# Mutating a minibinder against a SprT-like domain-containing protein

The target is a SprT-like domain-containing protein from Sporomusaceae.

Target sequence: MCESDTSYIYSEEQLIVLCREWQQRLRLECWEVALRIARQRDFDLKNAQGECCYTKETALATIKILDPTDYPQSPFKYDMEIVLVHELLHLHFCMFDKTEYGSLDETMMERSIDHIAKALVKLKRQSGLKAENAVMRGRYP

Starting minibinder: GEEEDLSEAEKKRKMLLASLDDLIYALYTLYVEVIAADDDDDDDFEEKRRRAPKSFREFRAAYRATPEFRALLAAFQ

A model of the two together, with the target as the first chain:
């Protein structure tokens, strides 16, 4: 069974820990990130699952991640970690992002960021699963 | 002038490529972790050689050829 068939739901405290780990992996430690789980009505963008607002000059960012209770009925499972990584990736490109809201260029950028976020999370989970299997076989670090 | 404009554009491109390299490196370190987690001390020499990870340069070249990388580069130029 592949992980894409599973929802990954996290508490705010768990997401904060994940955020610090991903900031380290992505070399975004210079950013101070305030993360919270938010209701749909608290998002500036309609129907957003994640939102990142930042101030380049001070390297301050706020990430909102949609509360699972507001996640719409969907054949696609809700993976809050992918949403978190997707929003963090915007900080990598914030100095270069001049795409216009709703434009084709913005859409292509968002799709590319999303594909990369999924690849990152998948690889991390694959390495974690294989490490657990090695421990189960009696190998300890 | 134009030399200053070309220098600014080249500086931005170099910064963008450096930022993309950081991202590719993050992917690479995870890729290597997957291979290391699958390592078996009982494997013989040929199996370990067959399993050896690509170098970062090889991995980066493959990633740069993807539509995802090209789309990001185009979106930020």
């Amino acid at each position: 069974m592949c992980e894409s068939d599973t929802s990954y739901i996290y508490s705010e405290e768990q997401l904060i820990v994940l955020c610090r780990e991903w900031q380290q992996r992505l070399r975004l430690e210079c950013w101070e990130v305030a993360l919270r789980i938010a209701r749909q009505r608290d998002f500036d963008l309609k129907n957003a699952q994640g939102e990142c607002c930042y101030t380049k000059e001070t390297a301050l960012a706020t990430i909102k991640i949609l509360d699972p209770t507001d996640y719409p009925q969907s054949p696609f499972k809700y993976d809050m970690e992918i949403v978190l990584v997707h929003e963090l990736l915007h900080l990598h490109f914030c100095m270069f992002d001049k795409t216009e809201y709703g434009s084709l260029d913005e859409t292509m950028m968002e799709r590319s960021i999303d594909h990369i976020a999924k690849a990152l999370v998948k690889l991390k989970r694959q390495s974690g699963l294989k490490a657990e299997n090695a421990v189960m076989r009696g190998r300890y670090p | 002038g134009e030399e200053e404009d070309l220098s600014e554009a080249e500086k931005k491109r170099k910064m963008l490529l450096a930022s993309l390299d950081d991202l590719i490196y993050a992917l690479y370190t995870l890729y290597v972790e997957v291979i290391a987690a699958d390592d078996d001390d009982d494997d013989d020499f040929e199996e370990k050689r067959r399993r050896a990870p690509k170098s970062f340069r090889e991995f980066r070249a493959a990633y740069r050829a993807t539509p995802e990388f090209r789309a990001l580069l185009a979106a930020f130029q």

All the structures and binding outcomes here are computed predictions, not measurements.

## E68R + L72A

The predicted verdict on E68R + L72A is greatly reduced binding. In the starting binder's fourth helix, Glu68 rests against target His115, and Leu72 covers target Ser112 and Ile116. The candidate cannot be placed reliably. Losing leucine's hydrophobic bulk could be costly, but so could the charge reversal.

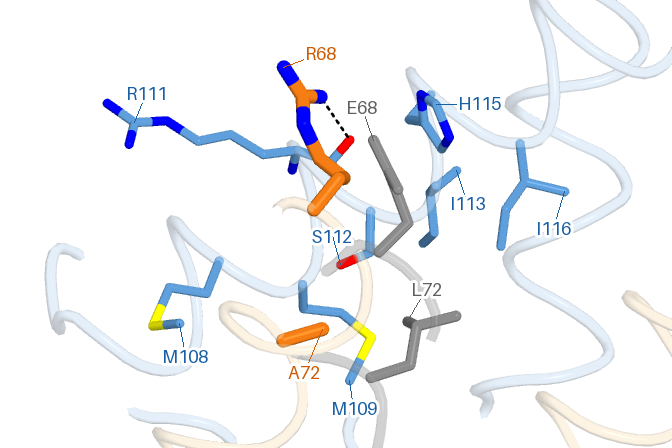
L72A and E68R near target Ser112, His115 and Ile116, with old side chains gray, new ones orange and target residues blue. In every panel, a dashed line is a polar contact in that particular model; the text goes by what most predictions agree on, which may be fewer bonds.

## A52L

The binder bearing A52L is predicted to stick to the target worse than the running best, still the starting design. Binder Ala52 lies in a loop with no consistent hold on the target, so contacts do not explain why leucine leaves the docking uncertain.

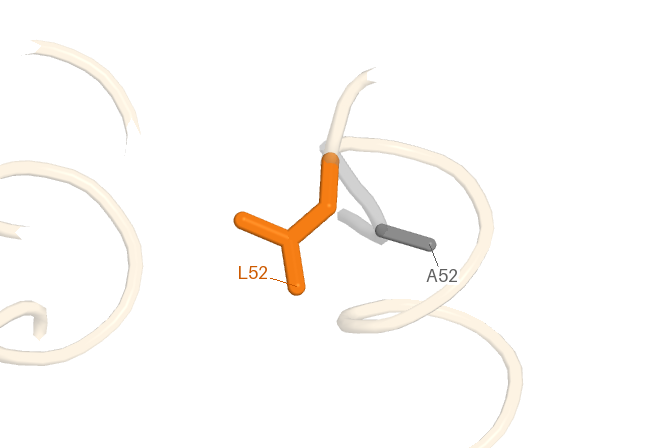
A52L, with no target residue near enough to draw.

## V34Q + D38N

Think of V34Q + D38N as a downgrade to predicted binding. On the binder's first helix, Val34 nestles among target Leu123, Gln126, Ser127 and Lys130, while Asp38 forms a salt bridge with that lysine. Two neutral amides give up both a compact hydrophobe and the charge pairing. Either might matter, and no trustworthy complex emerges.

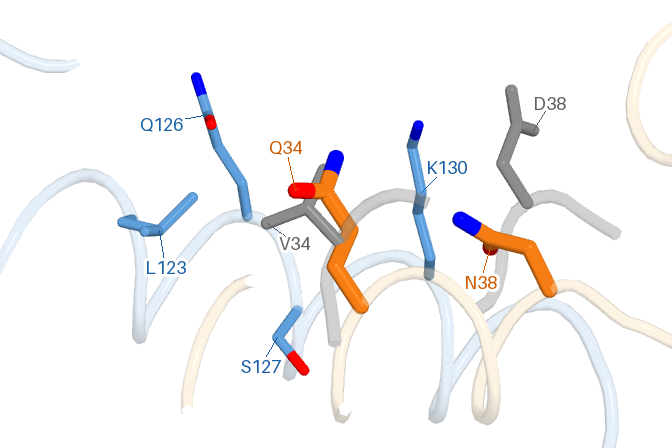
V34Q and D38N beside target Leu123, Gln126, Ser127 and Lys130.

## L27E + L72K

For L27E + L72K, the computed call on binding is unfavorable. Binder Leu27 normally meets target Ala119 and Leu120, and binder Leu72 meets target Ile116. The new arrangement is unresolved, but burying charges against these nonpolar groups would plausibly be expensive.

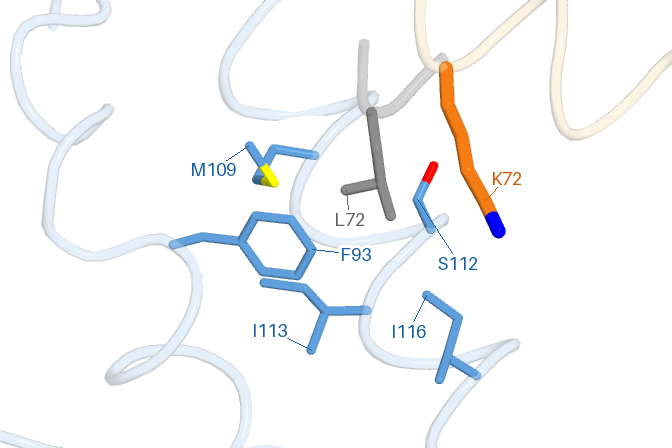
L72K near target Phe93, Met109, Ser112 and Ile116.

## L20R + E68V

All told, the L20R + E68V variant is predicted to bind much more weakly. Binder Leu20, in the first helix, loses its hydrophobic match with target Phe93, while valine removes the acid beside target His115. With both changed and no dependable placement, I cannot apportion the loss.

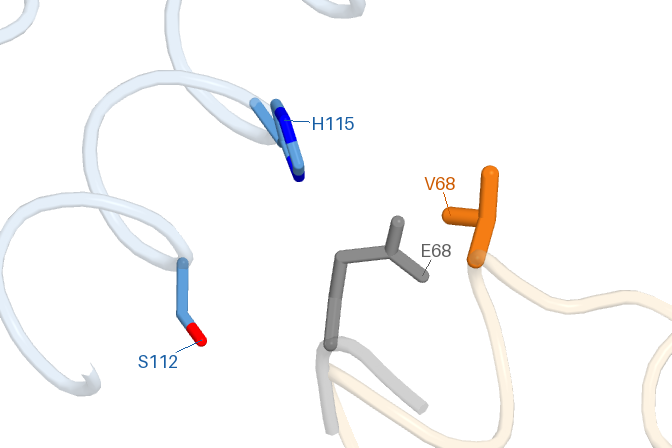
E68V overlaid on the earlier design's pose, beside target Ser112 and His115.

## S19R + Y31E

The verdict on S19R + Y31E is improved predicted binding. Binder Ser19 hydrogen-bonds to target His92, including its backbone; Arg19 trades those bonds for contact with target Phe96, an aromatic partner well suited to arginine's long, flat-ended side chain. Further along the first helix, Glu31 settles against target Leu123, which Tyr31 only grazed. Binder Leu30 also reaches target Arg25, and binder Glu33 forms a salt bridge with it. Neither mutation can take sole credit, and both carry forward in the new running best.

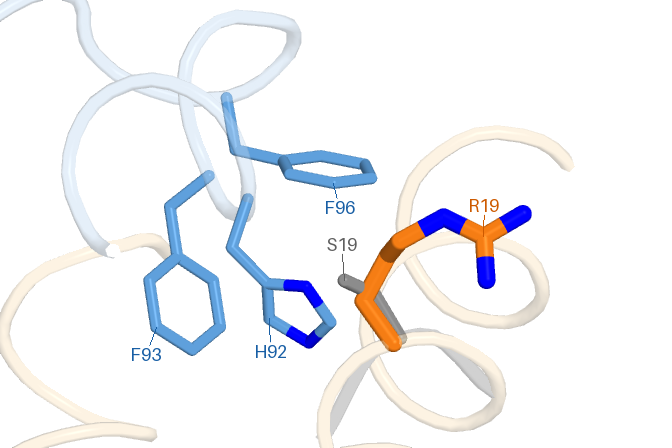
S19R beside target His92, Phe93 and Phe96.

## V34I + A75K

The binder bearing V34I + A75K is expected to stick far worse than the running best. Binder Ile34 keeps valine's partners and adds target Lys130. In the fourth helix, Lys75 touches target Met108 where alanine touched Met109, and binder Phe76 loses target Asp97. A charge beside the methionines may fit poorly, though the larger Ile34 could also contribute.

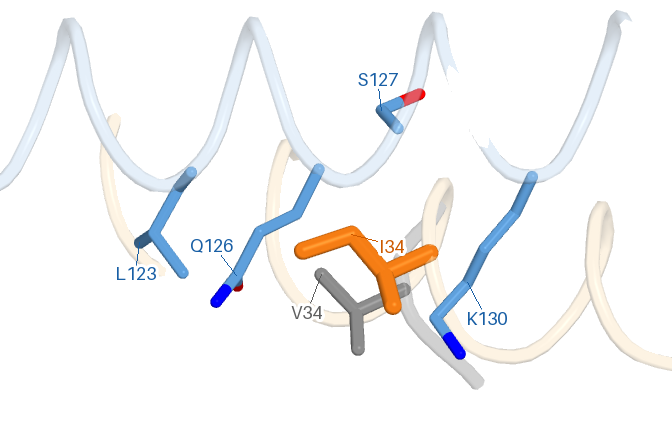
V34I among target Leu123, Gln126, Ser127 and Lys130.

## L27V + E68K

Think of L27V + E68K as a major downgrade in modelled binding. The shorter binder Val27 loses target Ala119 and only brushes Leu120 and Leu123. Binder Lys68 reaches target His115, whereas Glu68 has no persistent partner in this running best, and binder Phe76 again loses target Asp97. Underfilling at 27 is plausible, but inseparable from the charge reversal.

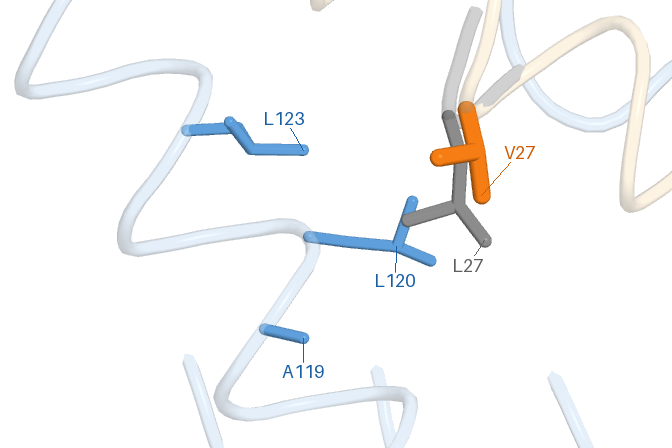
L27V facing target Ala119, Leu120 and Leu123.

## M15F

The predicted effect of M15F on binding is unfavorable. Binder Met15, early in the first helix, lies against target Phe96. Phenylalanine keeps that contact and adds target Met95, while binder Lys12 also reaches Phe96. These gains do not explain the decline; perhaps methionine's flexibility fits better than a rigid ring.

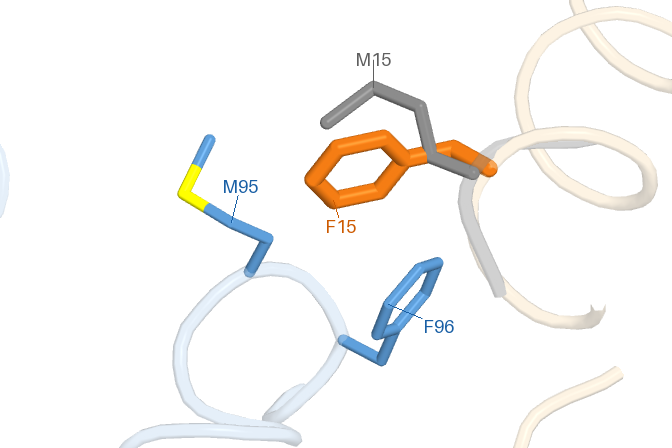
M15F beside target Met95 and Phe96.

## R19Q + F76I

All told, R19Q + F76I should bind far more weakly, by prediction. Binder Phe76 spans target Phe93, Phe96, Asp97 and Met109, and isoleucine retains only Phe96. Binder Gln19 meanwhile touches target His92 instead of Phe96. I suspect the missing ring, although both mutations withdraw from the same aromatic patch.

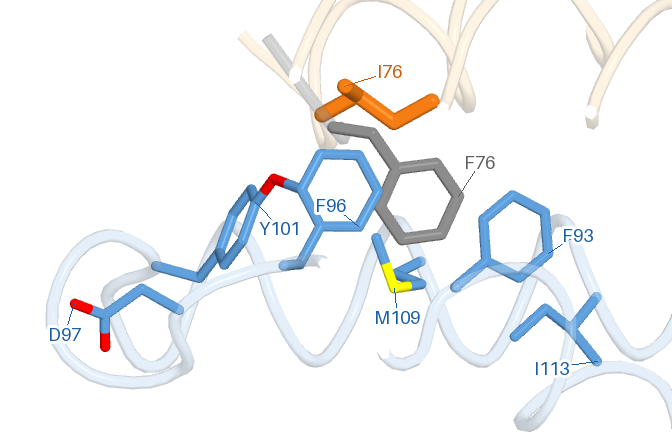
F76I near target Phe93, Phe96, Asp97 and Met109.

## A75I

The computed verdict on A75I is improved binding. Binder Ala75 reaches only target Met109, whereas isoleucine also engages Asp105 and Met108, apparently filling spare room with hydrophobic bulk. Binder Glu68 gains target Ser112, binder Leu72 gains target Met109, and binder Lys12 gains target Phe96. Ile75 joins the running best.

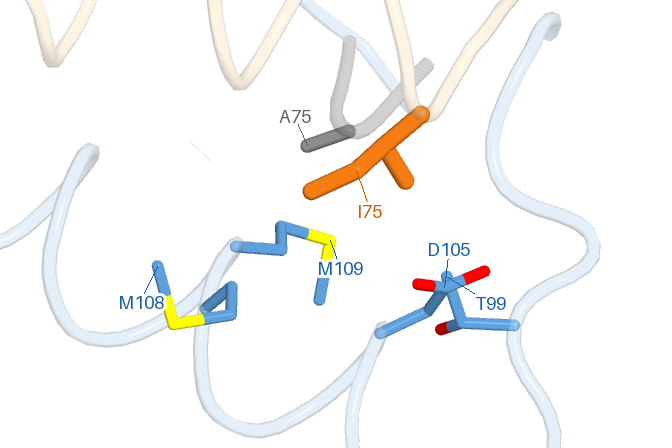
A75I near target Thr99, Asp105, Met108 and Met109.

## I75R

The binder bearing I75R is predicted to hold on far worse than the running best. Arginine keeps target Met109 and hydrogen-bonds to target Thr99, but abandons Asp105 and Met108. Binder Leu23 and Glu68 both lose target Ile116, and binder Leu30 loses target Arg25. A new hydrogen bond seems poor compensation for isoleucine's fit.

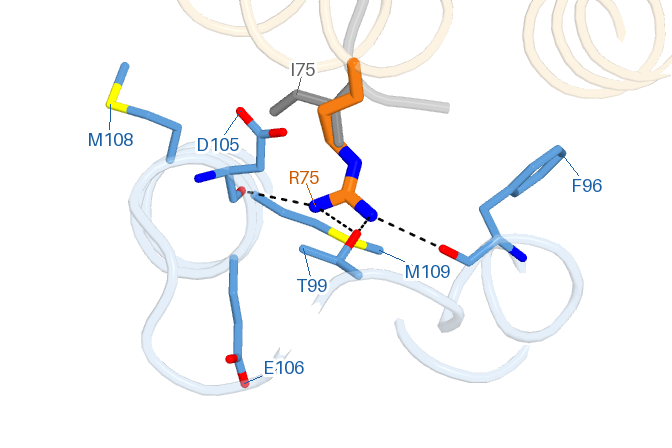
I75R near target Thr99, Asp105, Met108 and Met109.

## R19Y

Think of R19Y as a step down in expected binding. Binder Arg19 now touches both target His92 and Phe96. Tyrosine keeps Phe96 and makes a backbone hydrogen bond with His92, so the contacts offer little explanation. Arginine's flexibility or charge may matter.

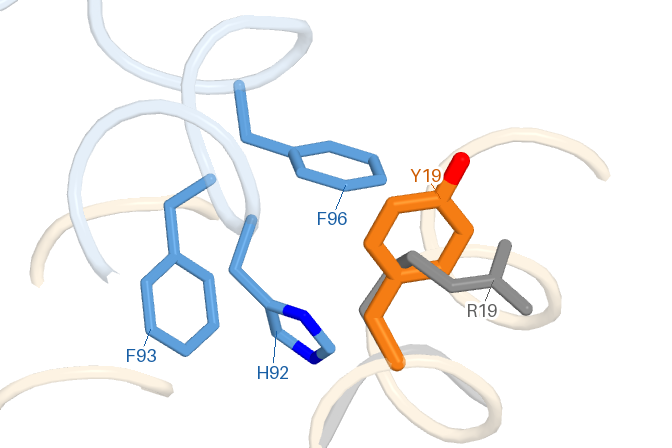
R19Y beside target His92, Phe93 and Phe96.

## K12F + Y25D

Evaluated in the model, K12F + Y25D is strongly unfavorable for binding. Binder Lys12 touches target Phe96 but sits near the like-charged Lys98, and binder Tyr25 leans against target Arg27. Removing that repulsion and offering the arginine an acid both sound reasonable, yet the candidate finds no convincing binding mode. The original packing may matter more than these charges.

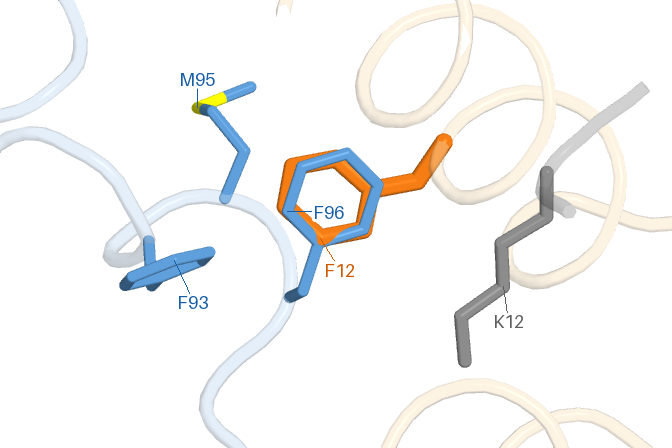
K12F overlaid on the earlier design's pose, near target Phe93, Met95 and Phe96.

## I75V

All told, the I75V variant has weaker predicted binding. One carbon shorter, valine retains target Met108 and Met109 but misses Asp105. Binder Leu23 loses target Ile116, binder Glu68 loses target Ser112, and the salt bridge from binder Asp38 to target Lys130 disappears. Branching without isoleucine's reach appears insufficient.

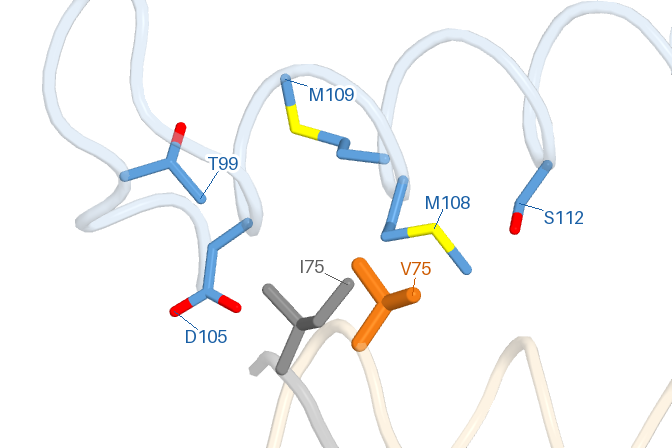
I75V near target Asp105, Met108 and Met109.

## I75M

The verdict on I75M is sharply reduced binding in the model. Methionine also keeps both target methionines and misses Asp105. Binder Glu68 loses target Ser112 and Ile116, and binder Leu27 loses target Ala119. Taken with valine and arginine, this suggests that position 75 needs isoleucine's combination of size and branched shape.

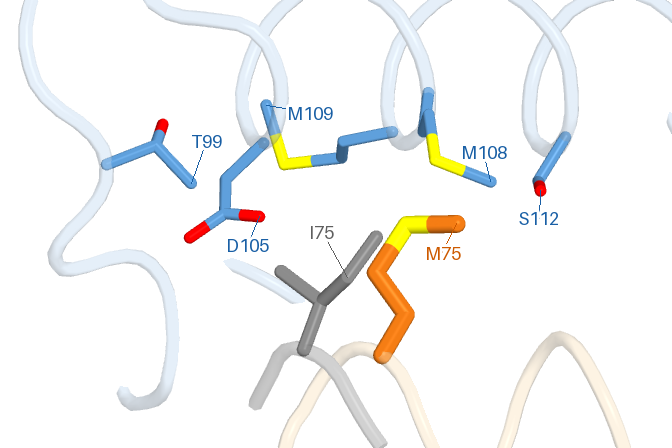
I75M near target Asp105, Met108 and Met109.

## L23I + Y63F

The binder bearing L23I + Y63F is predicted to stick better than the running best. Binder Ile23 keeps leucine's contacts with target Leu89, His92 and Phe93 but releases Ile116. That target residue now meets Phe63 from the binder's third helix, where tyrosine had no lasting contact. Binder Ala26 also gains target Leu26. Dropping the hydroxyl may suit this nonpolar spot, but the effects are not separated. Both mutations enter the running best.

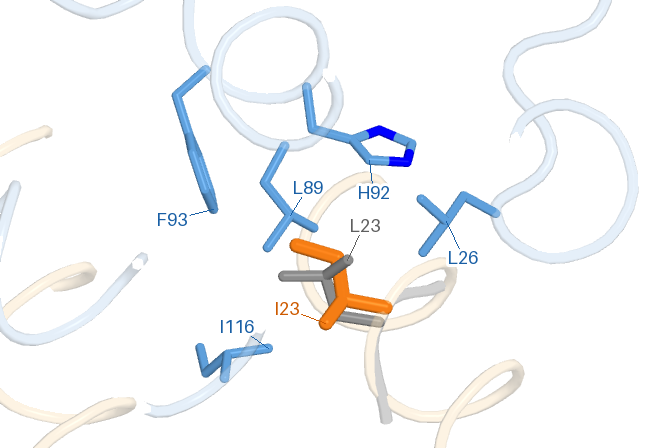
L23I among target Leu26, Leu89, His92, Phe93 and Ile116.

## E8P + K48R

Think of E8P + K48R as neutral for predicted binding. Neither binder position, in the first and second helices respectively, engages the target consistently before or after. Binder Lys12 no longer lies close to target Lys98, without evident benefit. The running best stays.

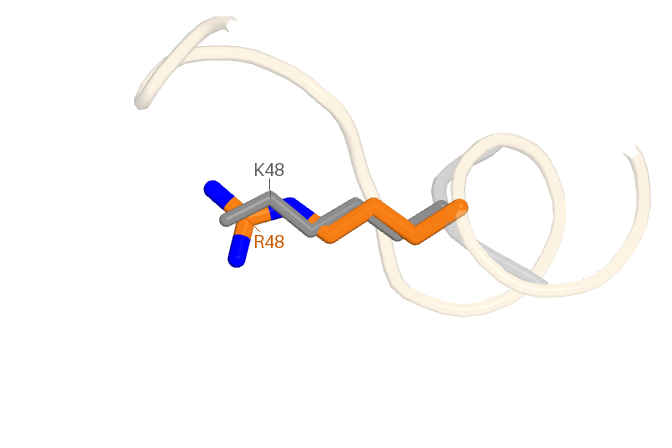
K48R, with no target residue within drawing range.

## L30A + E33R

The computed call on L30A + E33R is strongly unfavorable for binding. Binder Leu30 contacts target Trp22, Arg25, Leu120, Leu123 and Lys124; alanine keeps only Arg25. Binder Arg33 forfeits glutamate's salt bridge to that arginine and just skims target Gln24. The binder docks differently, plausibly because it loses a hydrophobic anchor and a charge pair together.

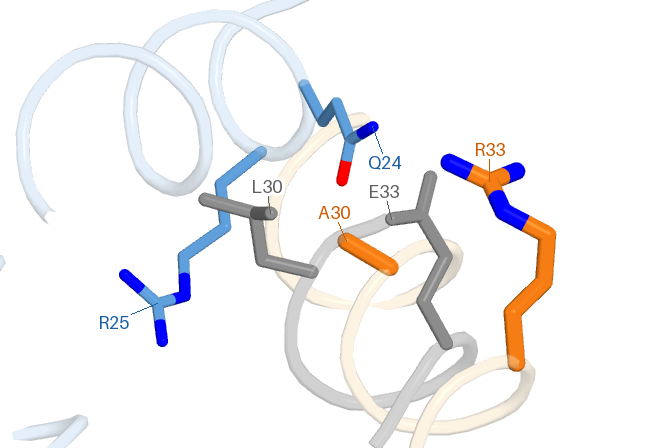
L30A and E33R near target Gln24 and Arg25, with the old binder overlaid on the new pose.

## The resulting design and the target's preferences

The best design overall carries S19R + L23I + Y31E + Y63F + A75I. Its predicted binding is far better than the starting design's, and its interface is modelled with confidence.

Final sequence: GEEEDLSEAEKKRKMLLARLDDIIYALYTLEVEVIAADDDDDDDFEEKRRRAPKSFREFRAAFRATPEFRALLAIFQ

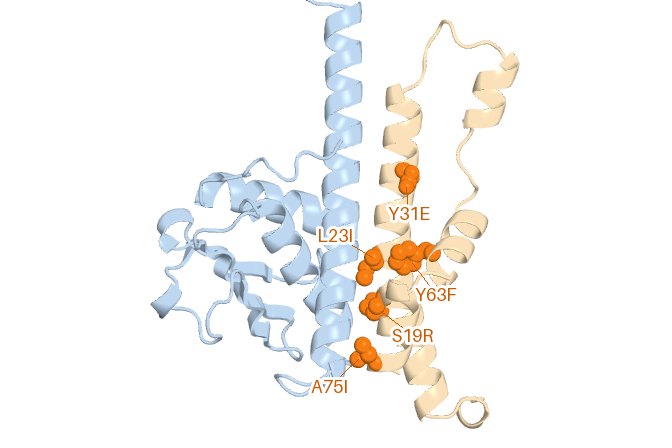
The whole final complex, with the target pale blue, the binder pale orange and side chains that differ from the start as orange spheres.

The predictions favor a closely fitted, largely hydrophobic face built from the binder's first and fourth helices. Binder Met15, Leu16, Leu20, Ile23 and Phe76 cover the patch around target Phe93 and Phe96, with arginine preferred over tyrosine at binder position 19. Binder Leu27, Leu30 and Val34 follow the target helix from Ala119 to Lys130. Binder Phe63 covers target Ile116, while binder Leu72 and Ile75 meet target Met109. The clearest single preference is isoleucine at 75, ahead of alanine, valine, methionine and arginine.

Around this core, the modelled complex pairs binder Asp22, Glu33 and Asp38 with target Arg27, Arg25 and Lys130, respectively, and binder Glu68 hydrogen-bonds to target His115. The predictions favor keeping these acids and avoiding smaller or charged replacements for the hydrophobic anchors, though most of that evidence comes from paired mutations. They also discourage adding bulk merely to gain contact, as with phenylalanine at binder position 15.